Side-chain swaps in a nanobody against a DUF134 protein

Our starting design is a 124-residue nanobody set against a largely helical face of its target, a bacterial DUF134 domain-containing protein.

Target sequence: MTKLQQIPLFQDELEAMRLCDGEELTQDDAGKNMGVSRGTVQRLLAVGRKKMVRALTEGKALIIKNEQ

Starting nanobody: QVQLQESGGGLVQAGGSLRLSCAASEHTDIILAAGWFRQAPGKEREFVAAIIWRAGDTYYADSVKGRFTISRDNAKRTQYLQMSSLKPEDTAVYYCAAEFLLEDDGSREVKLYWGQGTQVTVSS

Computed backbone of the complex, before any changes:
């Protein structure tokens, strides 16, 4: 079996990207949609986007995880 | 189903330039990130460049920094790799790739898709 390192992508990180990067909502509108502040959306986007880049550049799988 | 279509490869003299294009098929899901890899005969595939689709942040392998530029046109769902100051060691099959958010009956997946590859040959 091929050894793959995995990068956990949490549901809130993915949802922020779906709303902002996919549906083109502003961070403020995404925050209203998610029930969090715009600042929280900004942090989730930064983390999620960084994970996407790591997965691509390092050849690692992204594994979607639930929040705790 | 997602399809990535590459174009722009060919033969060029050392010091020259080429621009590769990679278009995502219509009706595809959300593009989250995109990039390019290359593979020379008898060698392993290596990372070349990546871009975060909306934010526009770019990343490059050390071997191509300052010579290659990745970009995208969101309206055309197309990414580009502008290659300049080309060297014989840049000769390879270049593959575009993109990470898509897929939603299927309430579940989500981030999946990496690959193009078919386009040959770039740099002659001395």
């Amino acid at each position: 079996m091929t050894k793959l390192q995995q990068i956990p992508l949490f549901q809130d990180e993915l949802e922020a990207m779906r709303l902002c990067d996919g549906e083109e909502l502003t961070q403020d509108d995404a925050g209203k949609n998610m029930g969090v502040s715009r600042g929280t959306v900004q942090r989730l986007l930064a983390v999620g986007r960084k994970k996407m880049v790591r997965a691509l550049t390092e050849g690692k799988a992204l594994i979607i995880k639930n929040e705790q | 189903q997602v399809q990535l279509q590459e174009s722009g490869g060919g033969l060029v003299q050392a010091g020259g330039s080429l621009r590769l294009s990679c278009a995502a098929s219509e009706h595809t899901d959300i593009i989250l990130a995109a990039g390019w890899f290359r593979q020379a005969p008898g060698k392993e595939r290596e990372f070349v460049a990546a871009i975060i689709w909306r934010a526009g942040d770019t990343y490059y392998a050390d071997s191509v920094k300052g010579r290659f530029t990745i970009s995208r046109d969101n309206a055309k769902r197309t990414q580009y790799l502008q290659m300049s100051s080309l060297k014989p060691e840049d000769t390879a099959v270049y593959y575009c790739a993109a990470e898509f958010l897929l939603e299927d009956d309430g579940s989500r997946e981030v999946k990496l898709y690959w193009g078919q590859g386009t040959q770039v040959t740099v002659s001395s």

Residues are numbered sequentially along each chain, not by an antibody scheme. In the binder's CDR1 loop, Ile30 rests on the target's Gly22, and Leu32 on its Met52. In CDR2, Ile52 meets target Arg49 and Val53, Tyr59 also meets Val53, and Arg54 reaches the target's acidic Asp21 and Glu24. Framework residues Phe37 and Phe47 cover target Leu56 and Thr57. CDR3 spreads over the target's Leu14, Met52, Leu56 and Leu62, and forms salt bridges to its Glu15 and Arg18.

Every structure and every effect on binding here is computed, not measured. Each variant is built on the best design so far, which we call the baseline, and compared with it.

1. Binder Arg54 lies against target Asp21 and Glu24, forming a salt bridge with the latter. Can you tell me what Arg54Ala does to affinity? It leaves predicted affinity about unchanged, and the baseline stays. Alanine keeps the Asp21 contact and gives up Glu24. The salt bridge seems to be worth little, perhaps because water competes for both charges.

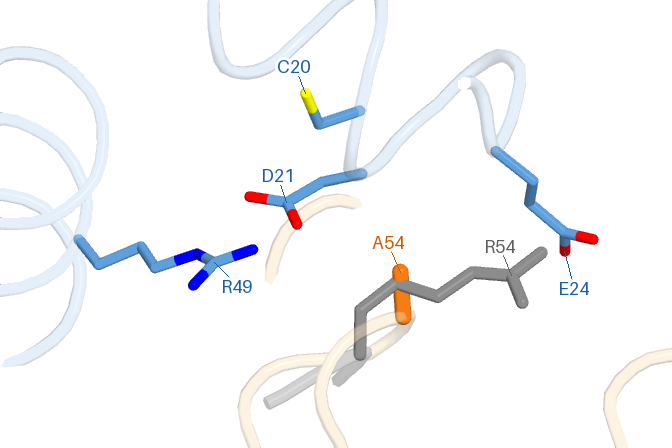
Arg54Ala, with the old side chain in gray, the new one in orange, and target Cys20, Asp21, Glu24 and Arg49 in blue. In every panel, a dashed line is a polar contact in that particular model; the description keeps to bonds found in a majority of the models.

2. In CDR3, Val110 sits against Leu62 on a target strand. Does Val110Asn compromise binding? Yes, predicted binding is compromised. The variant finds no reliable placement, so we have no new contacts to read. A likely reason is that an amide pays to shed its water and gets no hydrogen bond back from a leucine side chain.

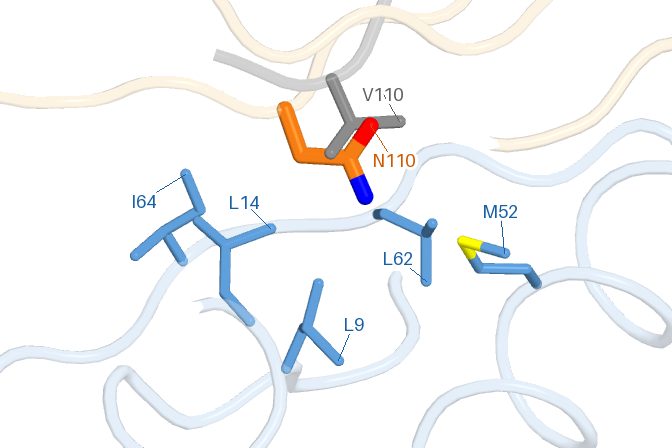
Val110Asn with target Leu9, Leu14, Met52, Leu62 and Ile64.

3. Stay with Val110 and its contact with target Leu62. Is Val110Thr harmful or helpful? Harmful, according to the prediction, and again the bound arrangement is uncertain. Threonine has nearly the shape of valine, with a hydroxyl replacing a methyl, so this result points to polarity itself as the problem.

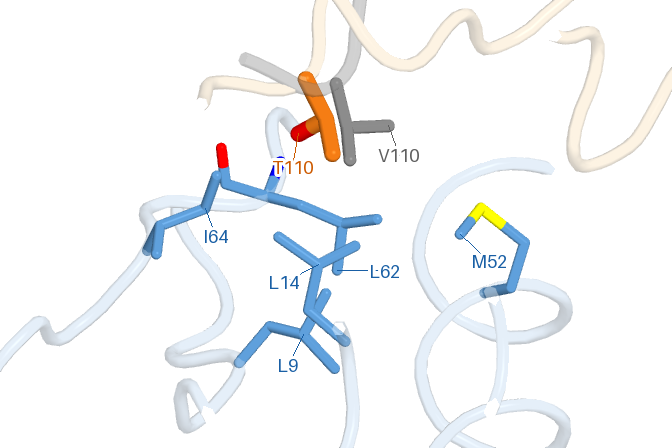
Val110Thr alongside target Leu9, Leu14, Met52, Leu62 and Ile64.

4. The binder's Ala50 only grazes target Leu56, and its Glu109 only grazes target Ile64. Is Ala50Ser/Glu109Asp an upgrade? No, a predicted downgrade, with no trustworthy structure to inspect. A hydroxyl beside leucine may be unwelcome, or the shorter acid may disturb CDR3. Such light contacts don't explain the loss, and we cannot separate the swaps.

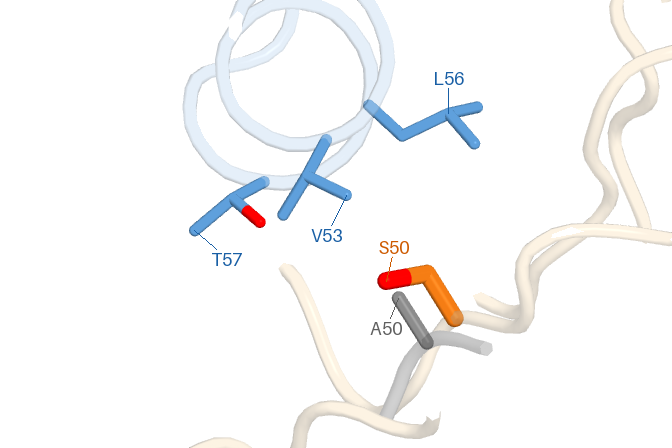
Ala50Ser with target Val53, Leu56 and Thr57.

5. Binder Ile30 rests on target Gly22. Would the Ile30Val variant bind more weakly than the baseline, or more strongly? Probably neither; they are computed to be roughly equal, and we keep isoleucine. Valine, a carbon smaller, just brushes Gly22, which suggests that close packing here contributes little.

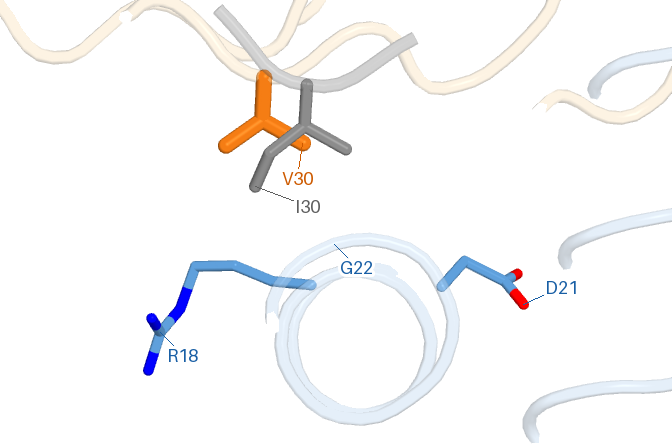
Ile30Val near target Arg18, Asp21 and Gly22.

6. The binder's Leu32 touches target Met52, and its Tyr59 touches target Val53. What does Leu32Asp/Tyr59Asn do to affinity? It lowers predicted affinity, and the nanobody's position becomes unclear. Both swaps put smaller, more polar groups opposite hydrophobic side chains, so either or both could be responsible.

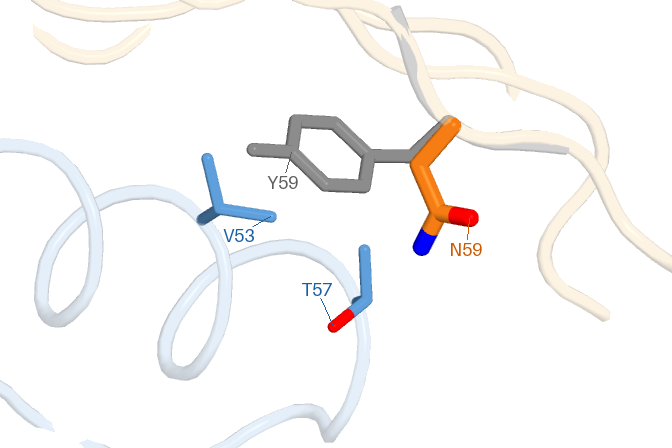
Tyr59Asn with target Val53 and Thr57, the variant laid onto the earlier design's pose.

7. Now take binder Leu32, on target Met52, together with binder Arg54, on target Asp21 and Glu24. Does Leu32Phe/Arg54Tyr compromise binding? It doesn't; it strengthens predicted binding, and this becomes the baseline. Phe32 keeps Met52 and reaches across to the target's Leu14, Met17 and Arg18. Tyr54 stays against both acids without a salt bridge. The phenyl ring plausibly fills space that leucine leaves open, though this variant alone cannot assign the credit.

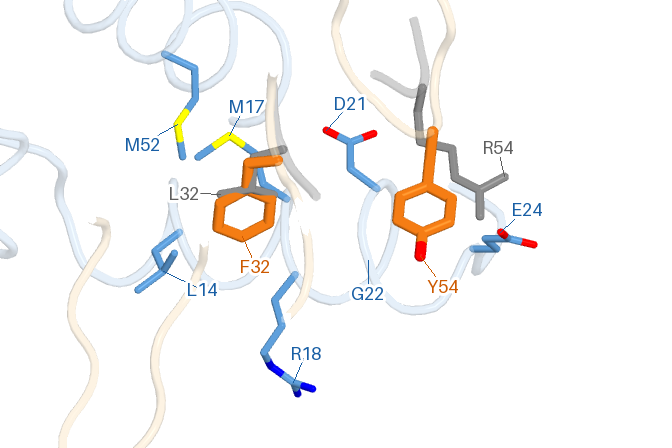
Leu32Phe/Arg54Tyr with target Leu14, Met17, Arg18, Asp21, Gly22, Glu24 and Met52.

8. Binder Phe32 now lies among target Leu14, Met17, Arg18 and Met52. Is Phe32Ser harmful or helpful? Very harmful, the prediction says, and no dependable complex emerges. Serine is small and polar, so it presumably leaves that mostly hydrophobic patch uncovered.

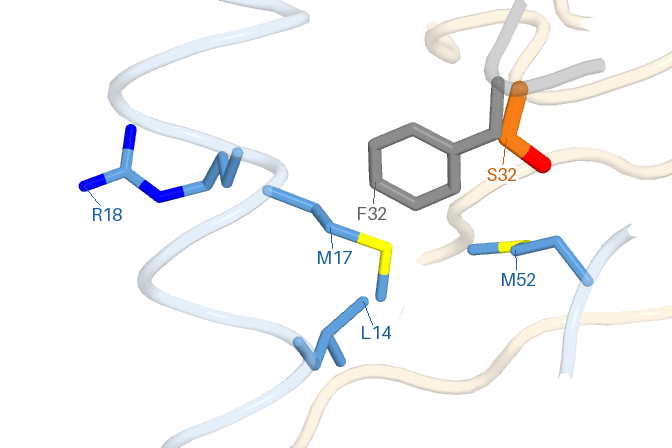
Phe32Ser with target Leu14, Met17, Arg18 and Met52.

9. Start again from Phe32 in that patch, and consider also the binder's Ala55, which skims target Asp21 and Arg49. Is Phe32Ile/Ala55Asp an upgrade? No, a steep predicted downgrade, with the new contacts unresolved. Isoleucine is hydrophobic but may lack the ring's reach, while the new aspartate could be repelled by Asp21 despite having Arg49 nearby. Either swap might do the damage.

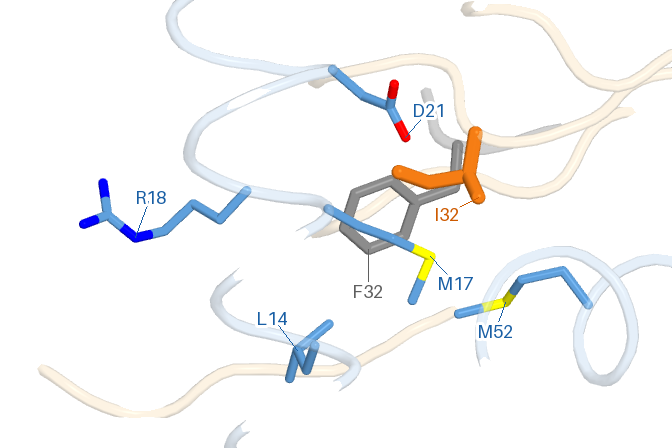
Phe32Ile with target Leu14, Met17, Arg18, Asp21 and Met52.

10. Binder Tyr54 leans on target Asp21 and Glu24. Would the Tyr54Ala variant bind more weakly than the baseline, or more strongly? More strongly, by prediction, so we carry it forward. Ala54 touches only Asp21. Losing a contact doesn't explain a gain, though a bulky ring may be awkward to accommodate here. Notice that this design differs from our first variant only by Leu32Phe. That variant roughly matches the start, so we can now credit Phe32 with a benefit of its own.

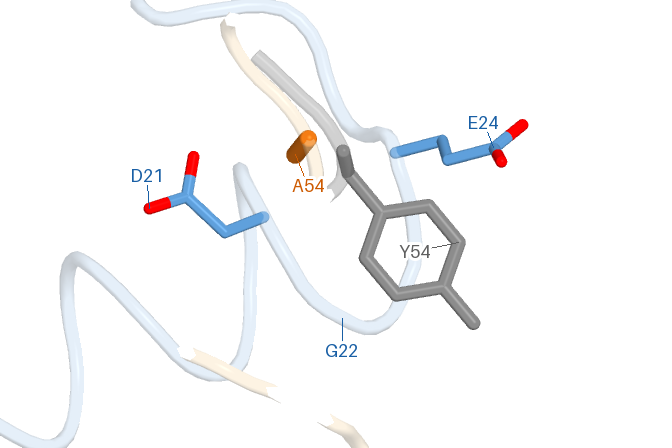
Tyr54Ala beside target Asp21, Gly22 and Glu24.

11. The binder's Ile30 meets target Gly22, and its Glu99 lies against target Met52 and Leu56. Can you tell me what Ile30Tyr/Glu99Trp does to affinity? It lowers predicted affinity sharply, leaving no convincing bound structure. Both swaps add a large ring, and one or both may hold the surfaces apart.

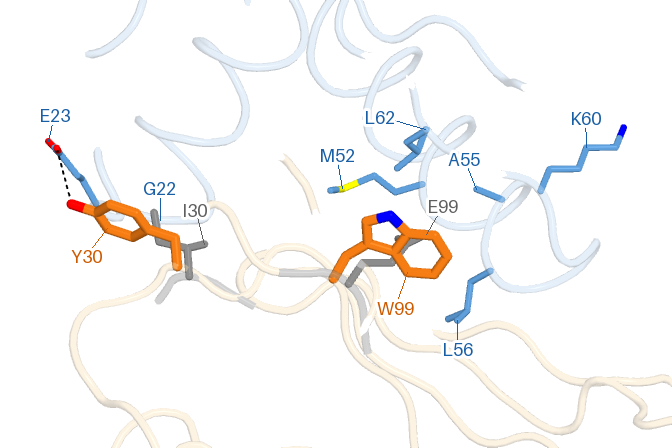
Ile30Tyr/Glu99Trp with target Gly22, Glu23, Met52, Ala55, Leu56, Lys60 and Leu62.

12. Consider binder Ile30 by itself, still on target Gly22. Does Ile30Thr compromise binding? No, predicted binding is intact, at about the same level, and the baseline keeps isoleucine. Threonine holds the Gly22 contact, while binder Phe32 picks up target Asp21. Compare threonine at position 110: the same hydroxyl is tolerated here, perhaps because it can stay in touch with water.

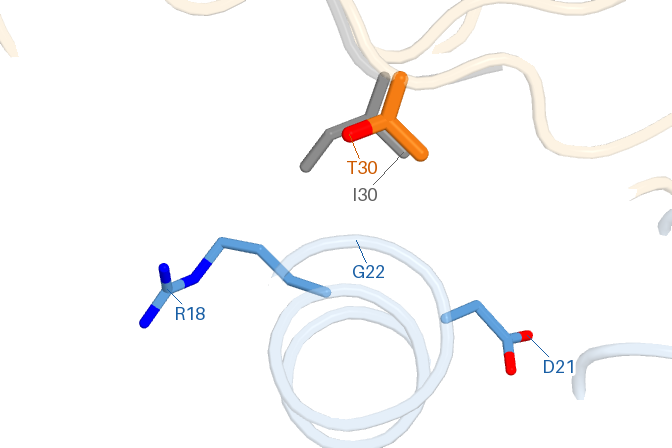
Ile30Thr near target Arg18, Asp21 and Gly22.

13. In the current baseline, binder Val110 touches target Met52 as well as Leu62. Is Val110Phe harmful or helpful? Severely harmful, as modelled. The ring keeps those partners and adds target Leu9, Leu14 and Met17. But look at its neighbours: binder Phe32 loses Leu14, and binder Glu99 loses Met52. The ring appears to crowd them out, so one residue can gain contacts while the interface as a whole suffers.

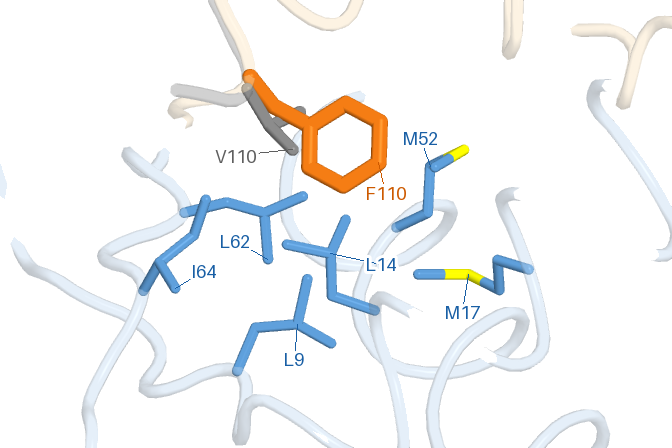
Val110Phe with target Leu9, Leu14, Met17, Met52, Leu62 and Ile64.

14. Leu101, in CDR3, nestles against target Leu14 and Arg18. Is Leu101Ile an upgrade? No, a large predicted downgrade, and the variant cannot be placed with confidence. The atoms are the same, but the branch moves next to the backbone. That may spoil the fit against the helix or change the shape of the loop.

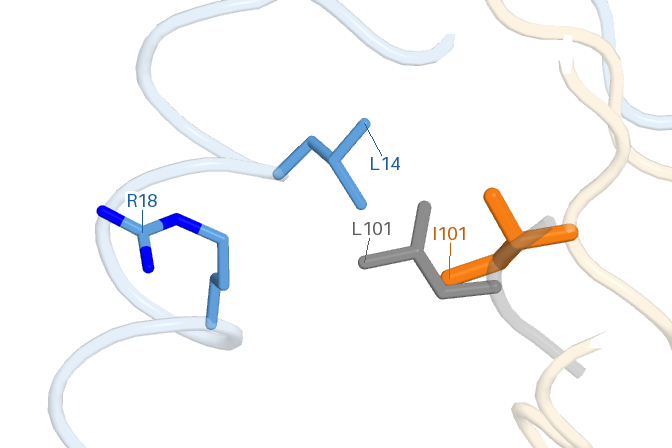
Leu101Ile with target Leu14 and Arg18.

15. The binder's Ala55 now makes only glancing contact with target Arg49. Would the Ala55Thr variant bind more weakly than the baseline, or more strongly? It is expected to bind more strongly, and it becomes the baseline. Threonine settles against Arg49, probably because its extra bulk closes a small gap while its hydroxyl suits the polar surroundings.

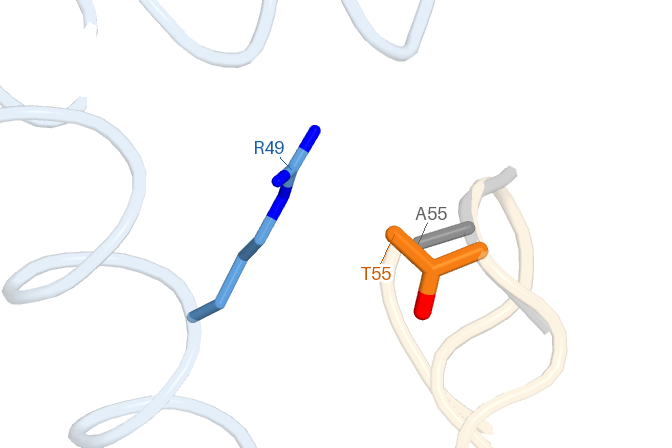
The binder's Ala55Thr beside target Arg49.

16. Binder Arg108 lies along target Leu14 and Arg18 and forms a salt bridge with target Glu15, while sitting close to Arg18's like charge. What does Arg108His do to affinity? It lowers predicted affinity. Histidine retains only Arg18. Shorter and mostly neutral, it should ease the repulsion, but losing Glu15 and Leu14 seems to cost more.

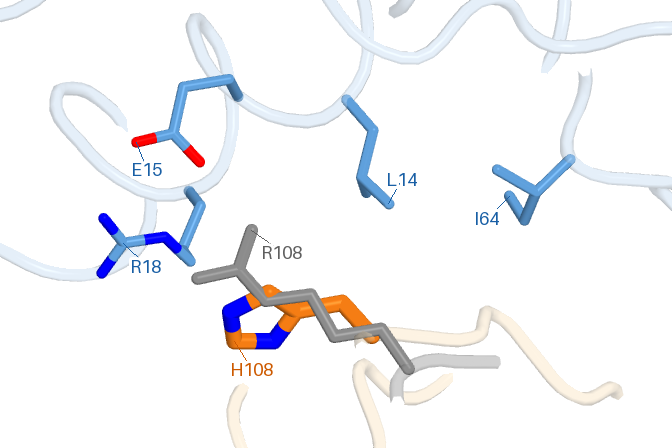
Arg108His with target Leu14, Glu15, Arg18 and Ile64.

17. The baseline still has Arg108 on target Leu14, Glu15 and Arg18, and Thr55 on target Arg49. Does Thr55Gly/Arg108Tyr compromise binding? Yes, predicted binding is badly compromised. Gly55 has no lasting contact with the target, and Tyr108 covers Leu14 and Arg18 without the salt bridge. Both losses fit what we have seen at these positions, and glycine may also loosen CDR2, but we cannot divide the blame.

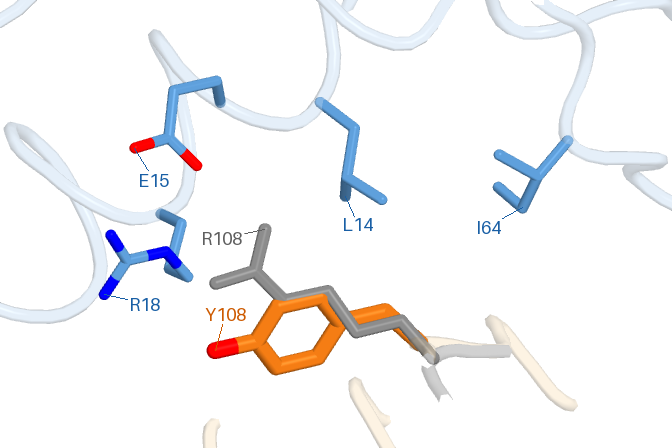
Arg108Tyr with target Leu14, Glu15, Arg18 and Ile64.

18. Binder Glu99 lies against target Met52 and Leu56. Is Glu99Ile harmful or helpful? Helpful, by prediction, and we keep it. Ile99 holds both partners and adds target Leu62. Nearby, binder Val110 lets go of Met52 and gains target Leu14 and Ile64. The likely benefit is that a hydrocarbon of moderate size replaces a charge against a greasy surface, letting CDR3 settle more snugly.

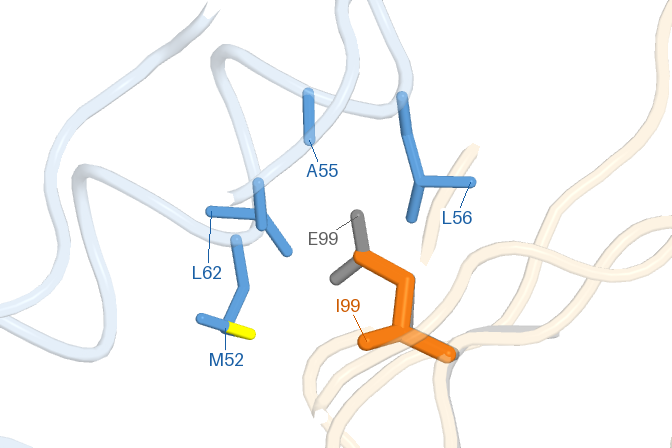
Glu99Ile with target Met52, Ala55, Leu56 and Leu62.

That variant is the best design overall. It carries Leu32Phe/Arg54Ala/Ala55Thr/Glu99Ile relative to the start, is predicted to bind far better, and has a confidently modelled interface.

Final nanobody: QVQLQESGGGLVQAGGSLRLSCAASEHTDIIFAAGWFRQAPGKEREFVAAIIWATGDTYYADSVKGRFTISRDNAKRTQYLQMSSLKPEDTAVYYCAAIFLLEDDGSREVKLYWGQGTQVTVSS

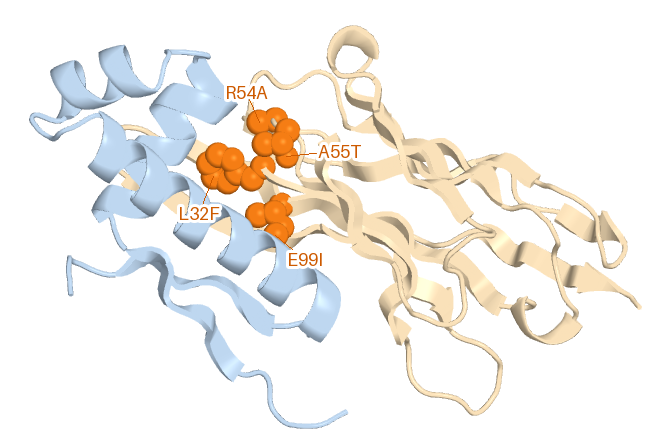
The whole final complex, with the target in pale blue, the binder in pale orange, and the side chains that differ from the start as orange spheres.

So what does this target want from a binder? The predictions favor a closely fitted hydrophobic centre. That means an aromatic ring at binder position 32 against target Leu14, Met17 and Met52, and isoleucine at 99 against target Met52, Leu56 and Leu62. It also means leucine at 101 on target Leu14 and Arg18, and a compact valine at 110 beside the target's strands. The binder's Phe37, Phe47, Ala50, Ile52 and Tyr59 line the helix that carries target Val53, though none is tested alone.

Around that centre, the predictions favor a small alanine at binder position 54, threonine at 55 against target Arg49, and arginine at 108 paired with target Glu15. Salt bridges deserve individual judgment, since the one from 108 appears useful and the one from 54 dispensable. Position 30 accepts isoleucine, valine or threonine about equally.

The predictions argue against small polar residues at binder position 32, polar or bulky ones at 110, and moving the branch at 101. On this surface they favor side chains whose shape fills the available room without displacing a neighbour.